Side-chain swaps in an antibody Fv against a plant cysteine proteinase inhibitor

The target, a cysteine proteinase inhibitor from Pentapetalae, or possibly one domain of it: MKLGGVHDLRGNQNSGEIESLARFAIQEHNNKENKVLEFKKIVKAREQVVAGTMYHLTLEAKEGDKTKNFEAKVWVKPWMNFKQLQEFKESSS

The starting Fv, numbered sequentially along each chain: VH: EVQLVESGAEVKKPGSSVKVSCKASGGTFDNYAFSWVRQAPGQGLEWMGGIRPAYGTSNYAQKFQGRVTITADRSTSTVYMELSGLRSEDTAVYYCARDRDDPDSDALDLWGRGTLVTVSS VL: QSVLTQPPSASGTPGQRVTISCSGSSSNIGREYVYWYQQLPGTAPKLLIYRNSDRPSGVPDRFSGSKSGTSASLAISGLRSEDEADYYCATADRSLKAIVFGGGTKLTVL

The two are predicted to dock like this:
Amino acid sequence: MKLGGVHDLRGNQNSGEIESLARFAIQEHNNKENKVLEFKKIVKAREQVVAGTMYHLTLEAKEGDKTKNFEAKVWVKPWMNFKQLQEFKESSS
Amino acid sequence: EVQLVESGAEVKKPGSSVKVSCKASGGTFDNYAFSWVRQAPGQGLEWMGGIRPAYGTSNYAQKFQGRVTITADRSTSTVYMELSGLRSEDTAVYYCARDRDDPDSDALDLWGRGTLVTVSS
Amino acid sequence: QSVLTQPPSASGTPGQRVTISCSGSSSNIGREYVYWYQQLPGTAPKLLIYRNSDRPSGVPDRFSGSKSGTSASLAISGLRSEDEADYYCATADRSLKAIVFGGGTKLTVL
């Protein structure tokens, strides 16, 4: 196992930085897929060492009148000053 | 074959600017990020900054903020580094290097030969 | 000064195993991949180790890397005269938002 483990961000999952990544993920998904999801809250946040950091976010977002859970992966490299949505999908559970 | 071909050596006066080029060949330029790393004579490696040409985004080490500009020309697959306000301590070999800009591998896996910039007083 | 601390020199005789240390902090080695570069005299650096311990194609397995906490180590077993070079550790630093290099270690093969 060469990649870093996925670690729970627990008390930090509601930080302004993590919320910014969650909103970024939803905005990118909405733009790409022509959706209108509304961010509601972060259910869970974890981080993983990669080339930079991969954030694994479980999000609650509203689609119309329905509230749903989503899984998002956001890749961040601070030294290149960027972030990028790698994955966004509805949670089966 | 993928290569990074840097421009030739330069001799500059204090206070002037230098612009070094780095042409990438043999690969898809837009799939990579590029860094500039310098090495003063007898000294170690120092990262100056980098760029993602496909996105036009760049970042610089704090030491060089305000003096360095890194740009890319996607039509010629060339990255540039311009350093202004040159001083004698800027005498160094300037390397361009690339990485795959990928979560699984972000190593500087290909380097140019380096460009010697001499700032003579 | 270098953010990452390496011994300025190391030495060994052919066939020996030598190690080169690289000391950092929680803002770099503690949370980021460590890379090692070899620089032969008069040449550009060459990637030796990535992702803490992986070897690119063409790098023999007598070169190995490891990481523990905020420190990393490069080991060279079966030392050969052609291993005489400068060795640099490198990593991202989250606080500086930059790539940082160690000061380099000059390896002499006696």

All structures and binding effects described here were computed, and none were measured.

Heavy Pro103→Leu, in CDR-H3, was predicted to make a looser binder than the starting design. Like proline, leucine lay against the target's Val50, Met54 and Trp75 and kept a backbone hydrogen bond to Ala51. Some contacts formed elsewhere, while heavy Trp47 left the target's Trp79 and light Tyr33 left its Val49. The swap may have shifted how the Fv sat, but the local contacts did not explain the decline.

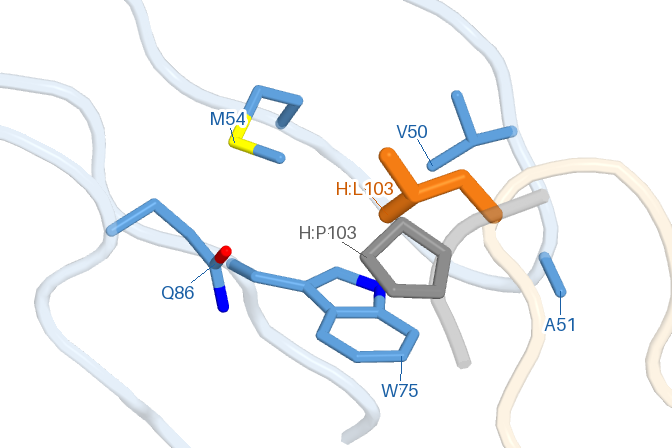
Heavy Pro103→Leu beside target Val50, Ala51, Met54 and Trp75, with the old side chain gray, the new one orange and the target's residues blue. In every panel, a dashed line is a polar contact in that particular model; the text follows the consensus of the predictions, so the two can differ.

The model suggested that heavy Asp101→Asn/light Ser53→Gly left affinity about where it was. In CDR-H3, the salt bridge from position 101 to the target's Lys77 became a neutral hydrogen bond. In CDR-L2, glycine gave up the serine's hydrogen bond to the target's Lys2. Neither the charge nor the hydroxyl seemed essential, though the pair was not kept.

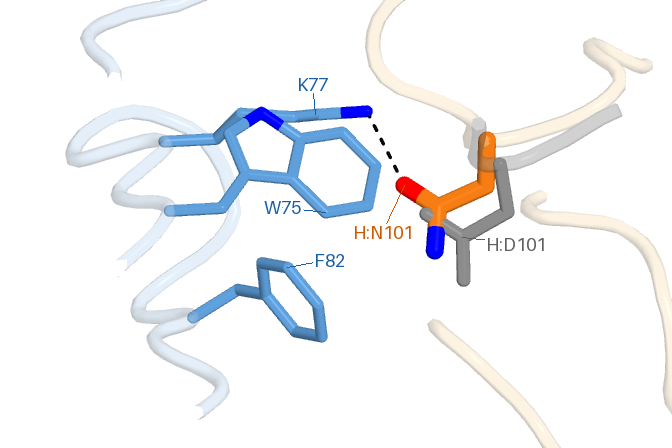
Heavy Asp101→Asn with target Trp75, Lys77 and Phe82.

The heavy Gly50→Ile/light Ala98→Val variant, set against the starting design, was a weaker binder in the prediction. Heavy Gly50, in CDR-H2, had only grazed the target's Met80, whereas isoleucine pressed against both Trp79 and Met80. Light position 98 stayed marginal to the target's Trp79. However, heavy Trp47 lost that tryptophan, and heavy Asp99 lost its salt bridge to the target's Lys77. The added bulk may have displaced better contacts than it made.

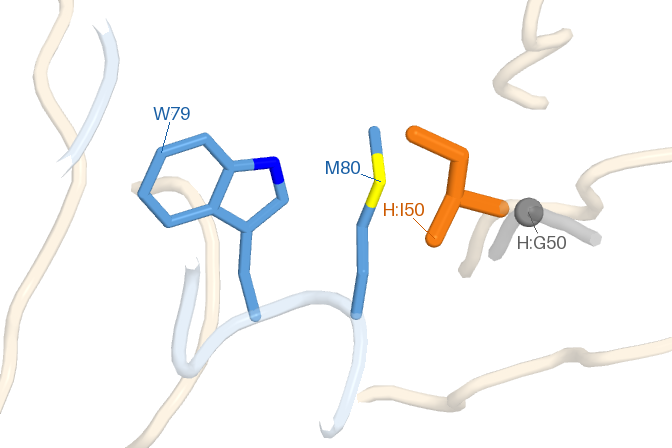
Heavy Gly50→Ile with target Trp79 and Met80.

Introducing heavy Asp101→Arg/light Ser53→Tyr sharply decreased predicted affinity. The complex could not be modelled reliably, so there were no new contacts to read. Arginine put a positive charge where aspartate had paired with the target's Lys77, and tyrosine put a large ring where serine had bonded to its Lys2. Repulsion and crowding were both plausible, and I could not separate them.

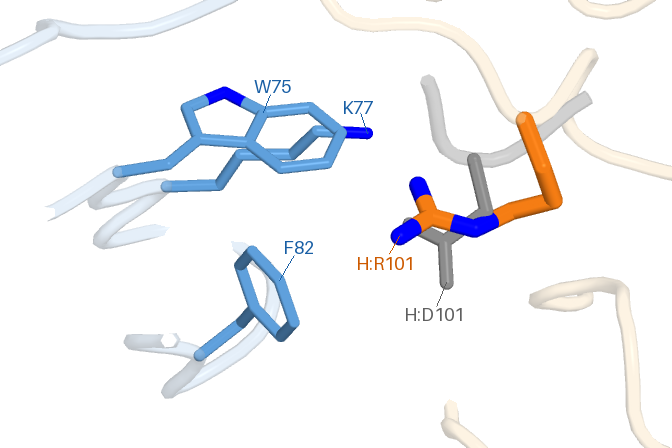
Heavy Asp101→Arg with target Trp75, Lys77 and Phe82.

Heavy Asp101→Pro/light Ala92→Val came out far weaker in the calculation than the starting design. Again, no dependable binding arrangement emerged. Proline cannot pair with the target's Lys77 as aspartate had, and it restricts the backbone. Valine added branching in CDR-L3, where alanine already touched the target's Trp79. Either swap could have been responsible.

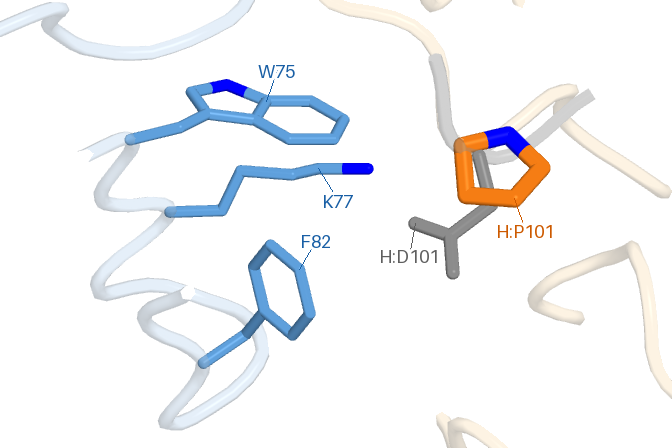
Heavy Asp101→Pro with target Trp75, Lys77 and Phe82.

Heavy Asn59→Arg made a looser binder, according to the prediction. This CDR-H2 asparagine had hydrogen-bonded to the backbone of the target's Trp79 while resting against Trp79, Met80 and Asn81. The arginine complex was too uncertain to interpret. My inference was that a short amide suited this close approach to the backbone better than a long, charged side chain.

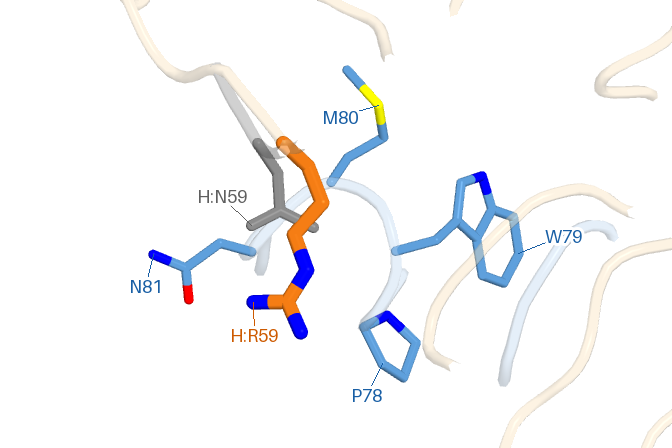
Heavy Asn59→Arg with target Pro78, Trp79, Met80 and Asn81.

The model indicated that heavy Asp106→Ser left affinity essentially unchanged. The CDR-H3 aspartate had lain against the target's Ala51 and Trp79, and serine instead hydrogen-bonded to its Lys77. Light Lys97 also lost touch with the target's Pro78. The gains and losses apparently balanced, and the starting design remained the best so far.

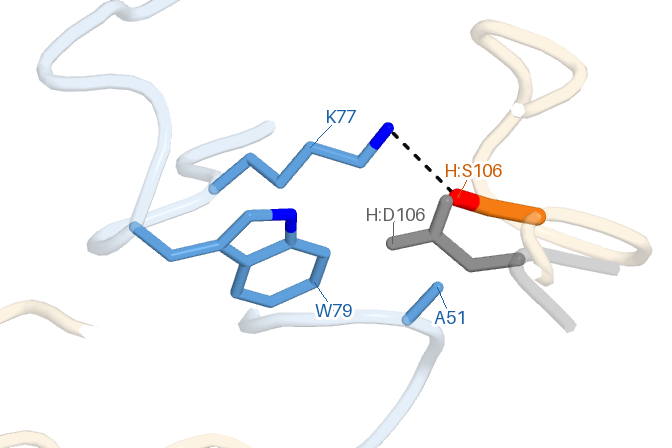
Heavy Asp106→Ser with target Ala51, Lys77 and Trp79.

The light Glu32→Gln variant was computed to be a stronger binder than the starting design. This CDR-L1 glutamate had only brushed the target's Val49, Gly52, Thr53 and Trp79, with no salt bridge to repay the cost of shedding water. Glutamine, nearly the same shape but neutral, settled against the target's Gly52. Removing a charge beside this uncharged patch probably helped. The variant became the best design so far, and Gln32 was carried forward.

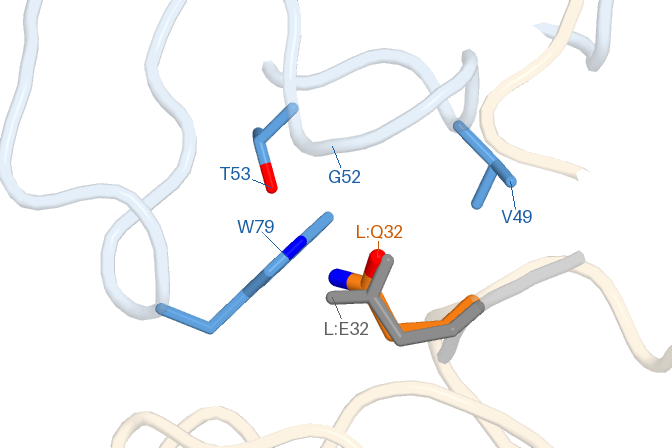
Light Glu32→Gln with target Val49, Gly52, Thr53 and Trp79.

Introducing heavy Ile51→Glu/heavy Ser105→Ile into that design lowered its predicted affinity. Position 51 made only glancing contact with the target's Met80 before and after, and position 105 lost its faint contact with the target's Ala51. Light Tyr33 gained a hydrogen bond to the backbone of the target's Lys2, while heavy Asp106 slipped off its Trp79. These changes explained little. Heavy position 51 usually faces into the antibody domain, so a charge there may have unsettled CDR-H2, although it was never tested alone.

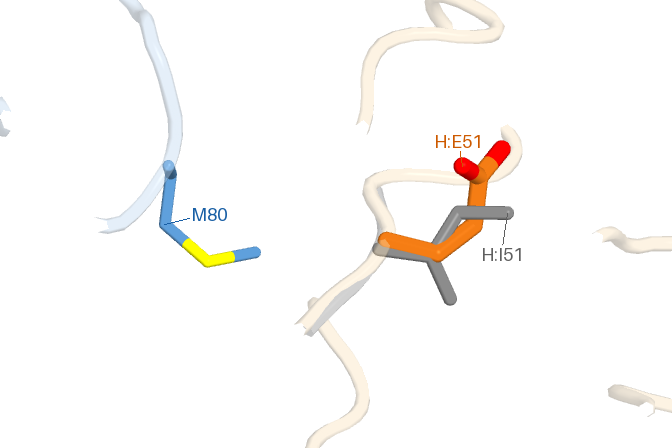
Heavy Ile51→Glu with target Met80.

Light Tyr33→Phe was predicted to be about equivalent to the best design so far. The CDR-L1 ring still covered the target's Val49, Val50 and Ala51, and now also reached Leu3. Against such nonpolar partners, the ring seemed to do the work and the hydroxyl to matter little. Tyrosine stayed.

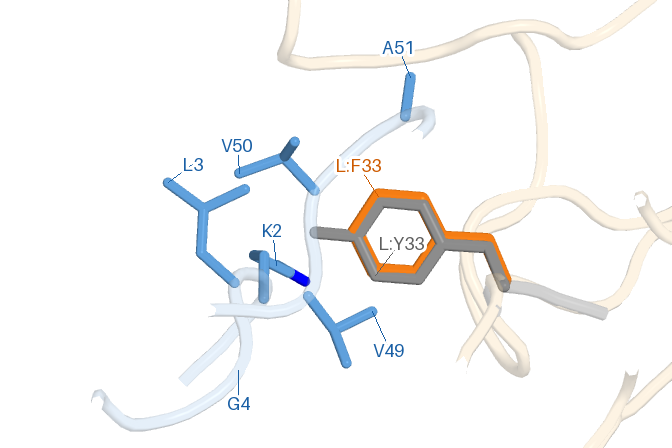
Light Tyr33→Phe with target Leu3, Val49, Val50 and Ala51.

Heavy Arg52→Ile/heavy Asp101→Asn made a tighter binder in the model than the best design so far. Isoleucine took over the arginine's contacts with the target's Met80 and Phe82, offering a compact hydrocarbon to two hydrophobic side chains. Asparagine again replaced the salt bridge to the target's Lys77 with a hydrogen bond. Nearby, heavy Tyr55 engaged the target's Phe82 and hydrogen-bonded to its Gln84, and heavy Thr57 bonded to the backbone of its Met80, although heavy Asp106 lost the target's Trp79. CDR-H2 appeared to sit more snugly, but neither swap was tried alone, so the credit belonged to the pair. Both were carried forward with light Gln32.

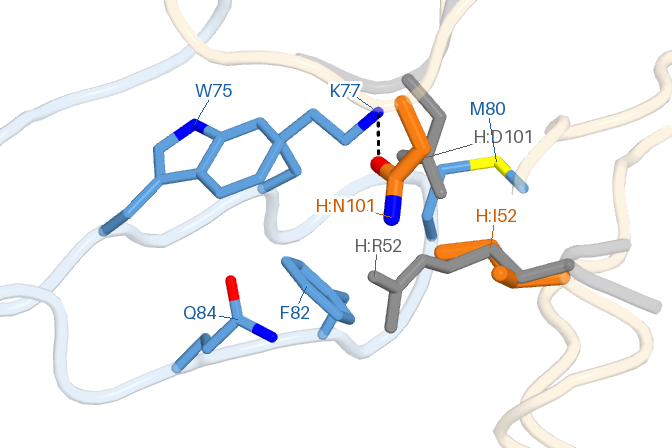
Heavy Arg52→Ile/heavy Asp101→Asn with target Lys77, Met80, Phe82 and Gln84.

The model suggested that heavy Gly50→Arg left affinity far below that of the best design so far. Arginine made fuller contact with the target's Met80 than glycine had, but brought its positive charge close to the target's Lys77. Light Arg94 gained a hydrogen bond to the target's Thr53, while heavy Trp47, Thr57 and Asp99 lost their respective holds on the target's Trp79, Met80 and Lys77. The resemblance to the earlier isoleucine variant pointed to crowding, probably compounded here by repulsion.

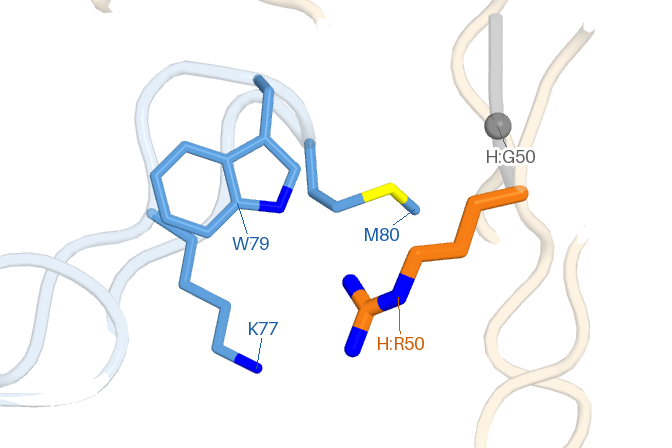
Heavy Gly50→Arg with target Lys77, Trp79 and Met80.

The heavy Pro103→Ile variant, set against the best design so far, was predicted to bind about equally well and was not kept. Isoleucine preserved the backbone hydrogen bond to the target's Ala51 and the contacts with Met54 and Trp75, and added Val50. Leucine had touched the same residues and fared worse, so the contacts did not distinguish them. Branching near the backbone may have suited the loop, but the two swaps were also made in different designs.

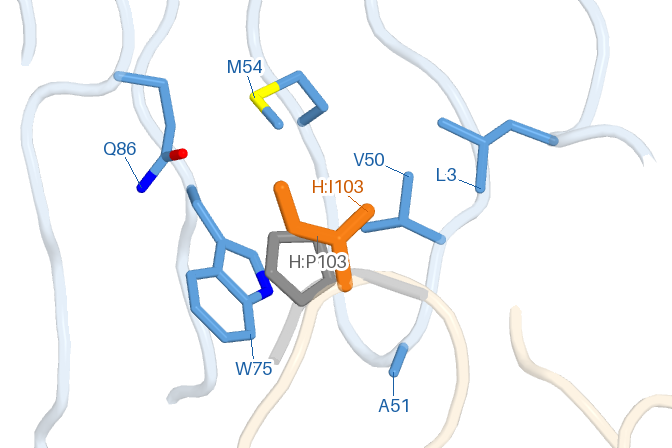
Heavy Pro103→Ile with target Val50, Ala51, Met54 and Trp75.

Introducing heavy Gly50→Ile/heavy Asn101→Glu greatly reduced computed affinity. Isoleucine again lodged against the target's Trp79 and Met80, and heavy Trp47, Thr57 and Asp99 lost their partners, despite new contacts from heavy Ser58 and Asn59 to the target's Asn81. Glutamate only skimmed the target's Trp75 and Lys77, losing the asparagine's hydrogen bond without forming a salt bridge. Opposite charge alone evidently did not ensure pairing, though the two swaps' shares of the decline remained unknown.

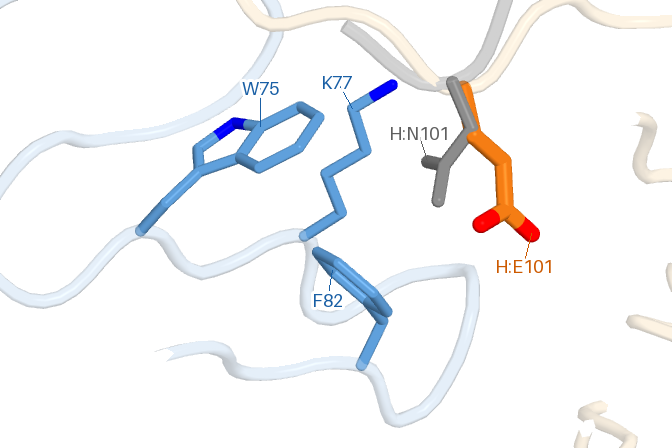
Heavy Asn101→Glu with target Trp75, Lys77 and Phe82.

Heavy Gly50→Asn was weaker in the prediction than the best design so far. Unlike glycine, asparagine hydrogen-bonded to the backbone of the target's Trp79 and leaned firmly on Met80. Contacts also appeared with the target's Asn81 and Lys2. Yet heavy Trp47, Thr57 and Asp99 lost their partners once more. Since nonpolar, charged and neutral polar replacements all coincided with losses at heavy Trp47 and Asp99, I inferred that this position needed the space that glycine left.

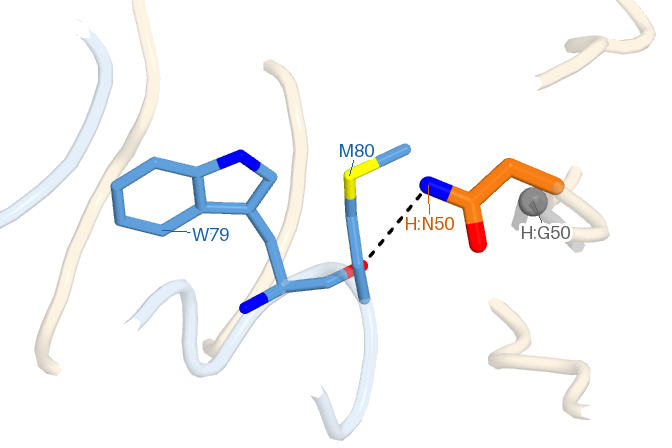
Heavy Gly50→Asn with target Trp79 and Met80.

The best design overall therefore carried heavy Arg52→Ile/heavy Asp101→Asn/light Glu32→Gln. It was predicted to bind far better than the start, with moderate confidence in the modelled interface.

Its sequence: VH: EVQLVESGAEVKKPGSSVKVSCKASGGTFDNYAFSWVRQAPGQGLEWMGGIIPAYGTSNYAQKFQGRVTITADRSTSTVYMELSGLRSEDTAVYYCARDRNDPDSDALDLWGRGTLVTVSS VL: QSVLTQPPSASGTPGQRVTISCSGSSSNIGRQYVYWYQQLPGTAPKLLIYRNSDRPSGVPDRFSGSKSGTSASLAISGLRSEDEADYYCATADRSLKAIVFGGGTKLTVL

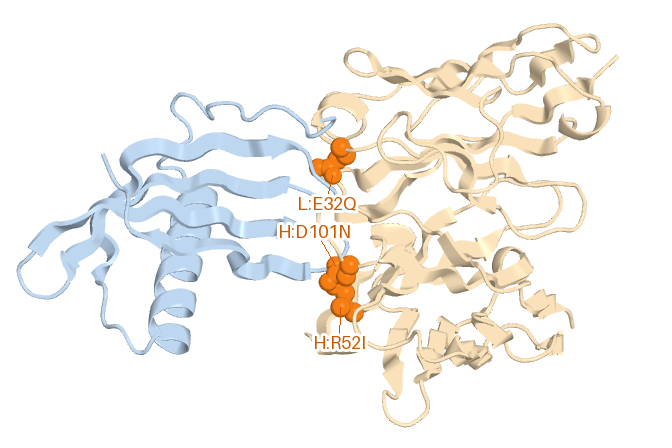
The whole final complex, with the target pale blue, the binder pale orange and the side chains that differ from the start as orange spheres.

Taken together, the predictions favored a close, largely uncharged fit around two target loops. At the target's Pro78 to Met80, Trp79 was held by heavy Trp47 and Asn59 and by light Gln32, Ala92 and Ile99. Glycine was preferred at heavy 50, and asparagine over arginine at heavy 59. Hydrophobic heavy Ile52, kept together with Asn101, met the target's Met80 and Phe82, supported by heavy Tyr55 and Thr57. Around the target's Val49 to Gly52, the models favored a neutral amide at light 32, and accepted either tyrosine or phenylalanine at light 33 and proline or isoleucine at heavy 103.

Charge appeared useful where it had a partner. Heavy Asp99 paired with the target's Lys77, and light Arg31 and Arg94 with its Glu47, although none was swapped directly. Heavy 101 accommodated a short aspartate or asparagine facing the same lysine. The predictions argued against filling heavy 50, placing leucine at heavy 103, bringing positive charge near the target's Lys77, or adding a contact at the expense of those already holding its Trp79 and Lys77.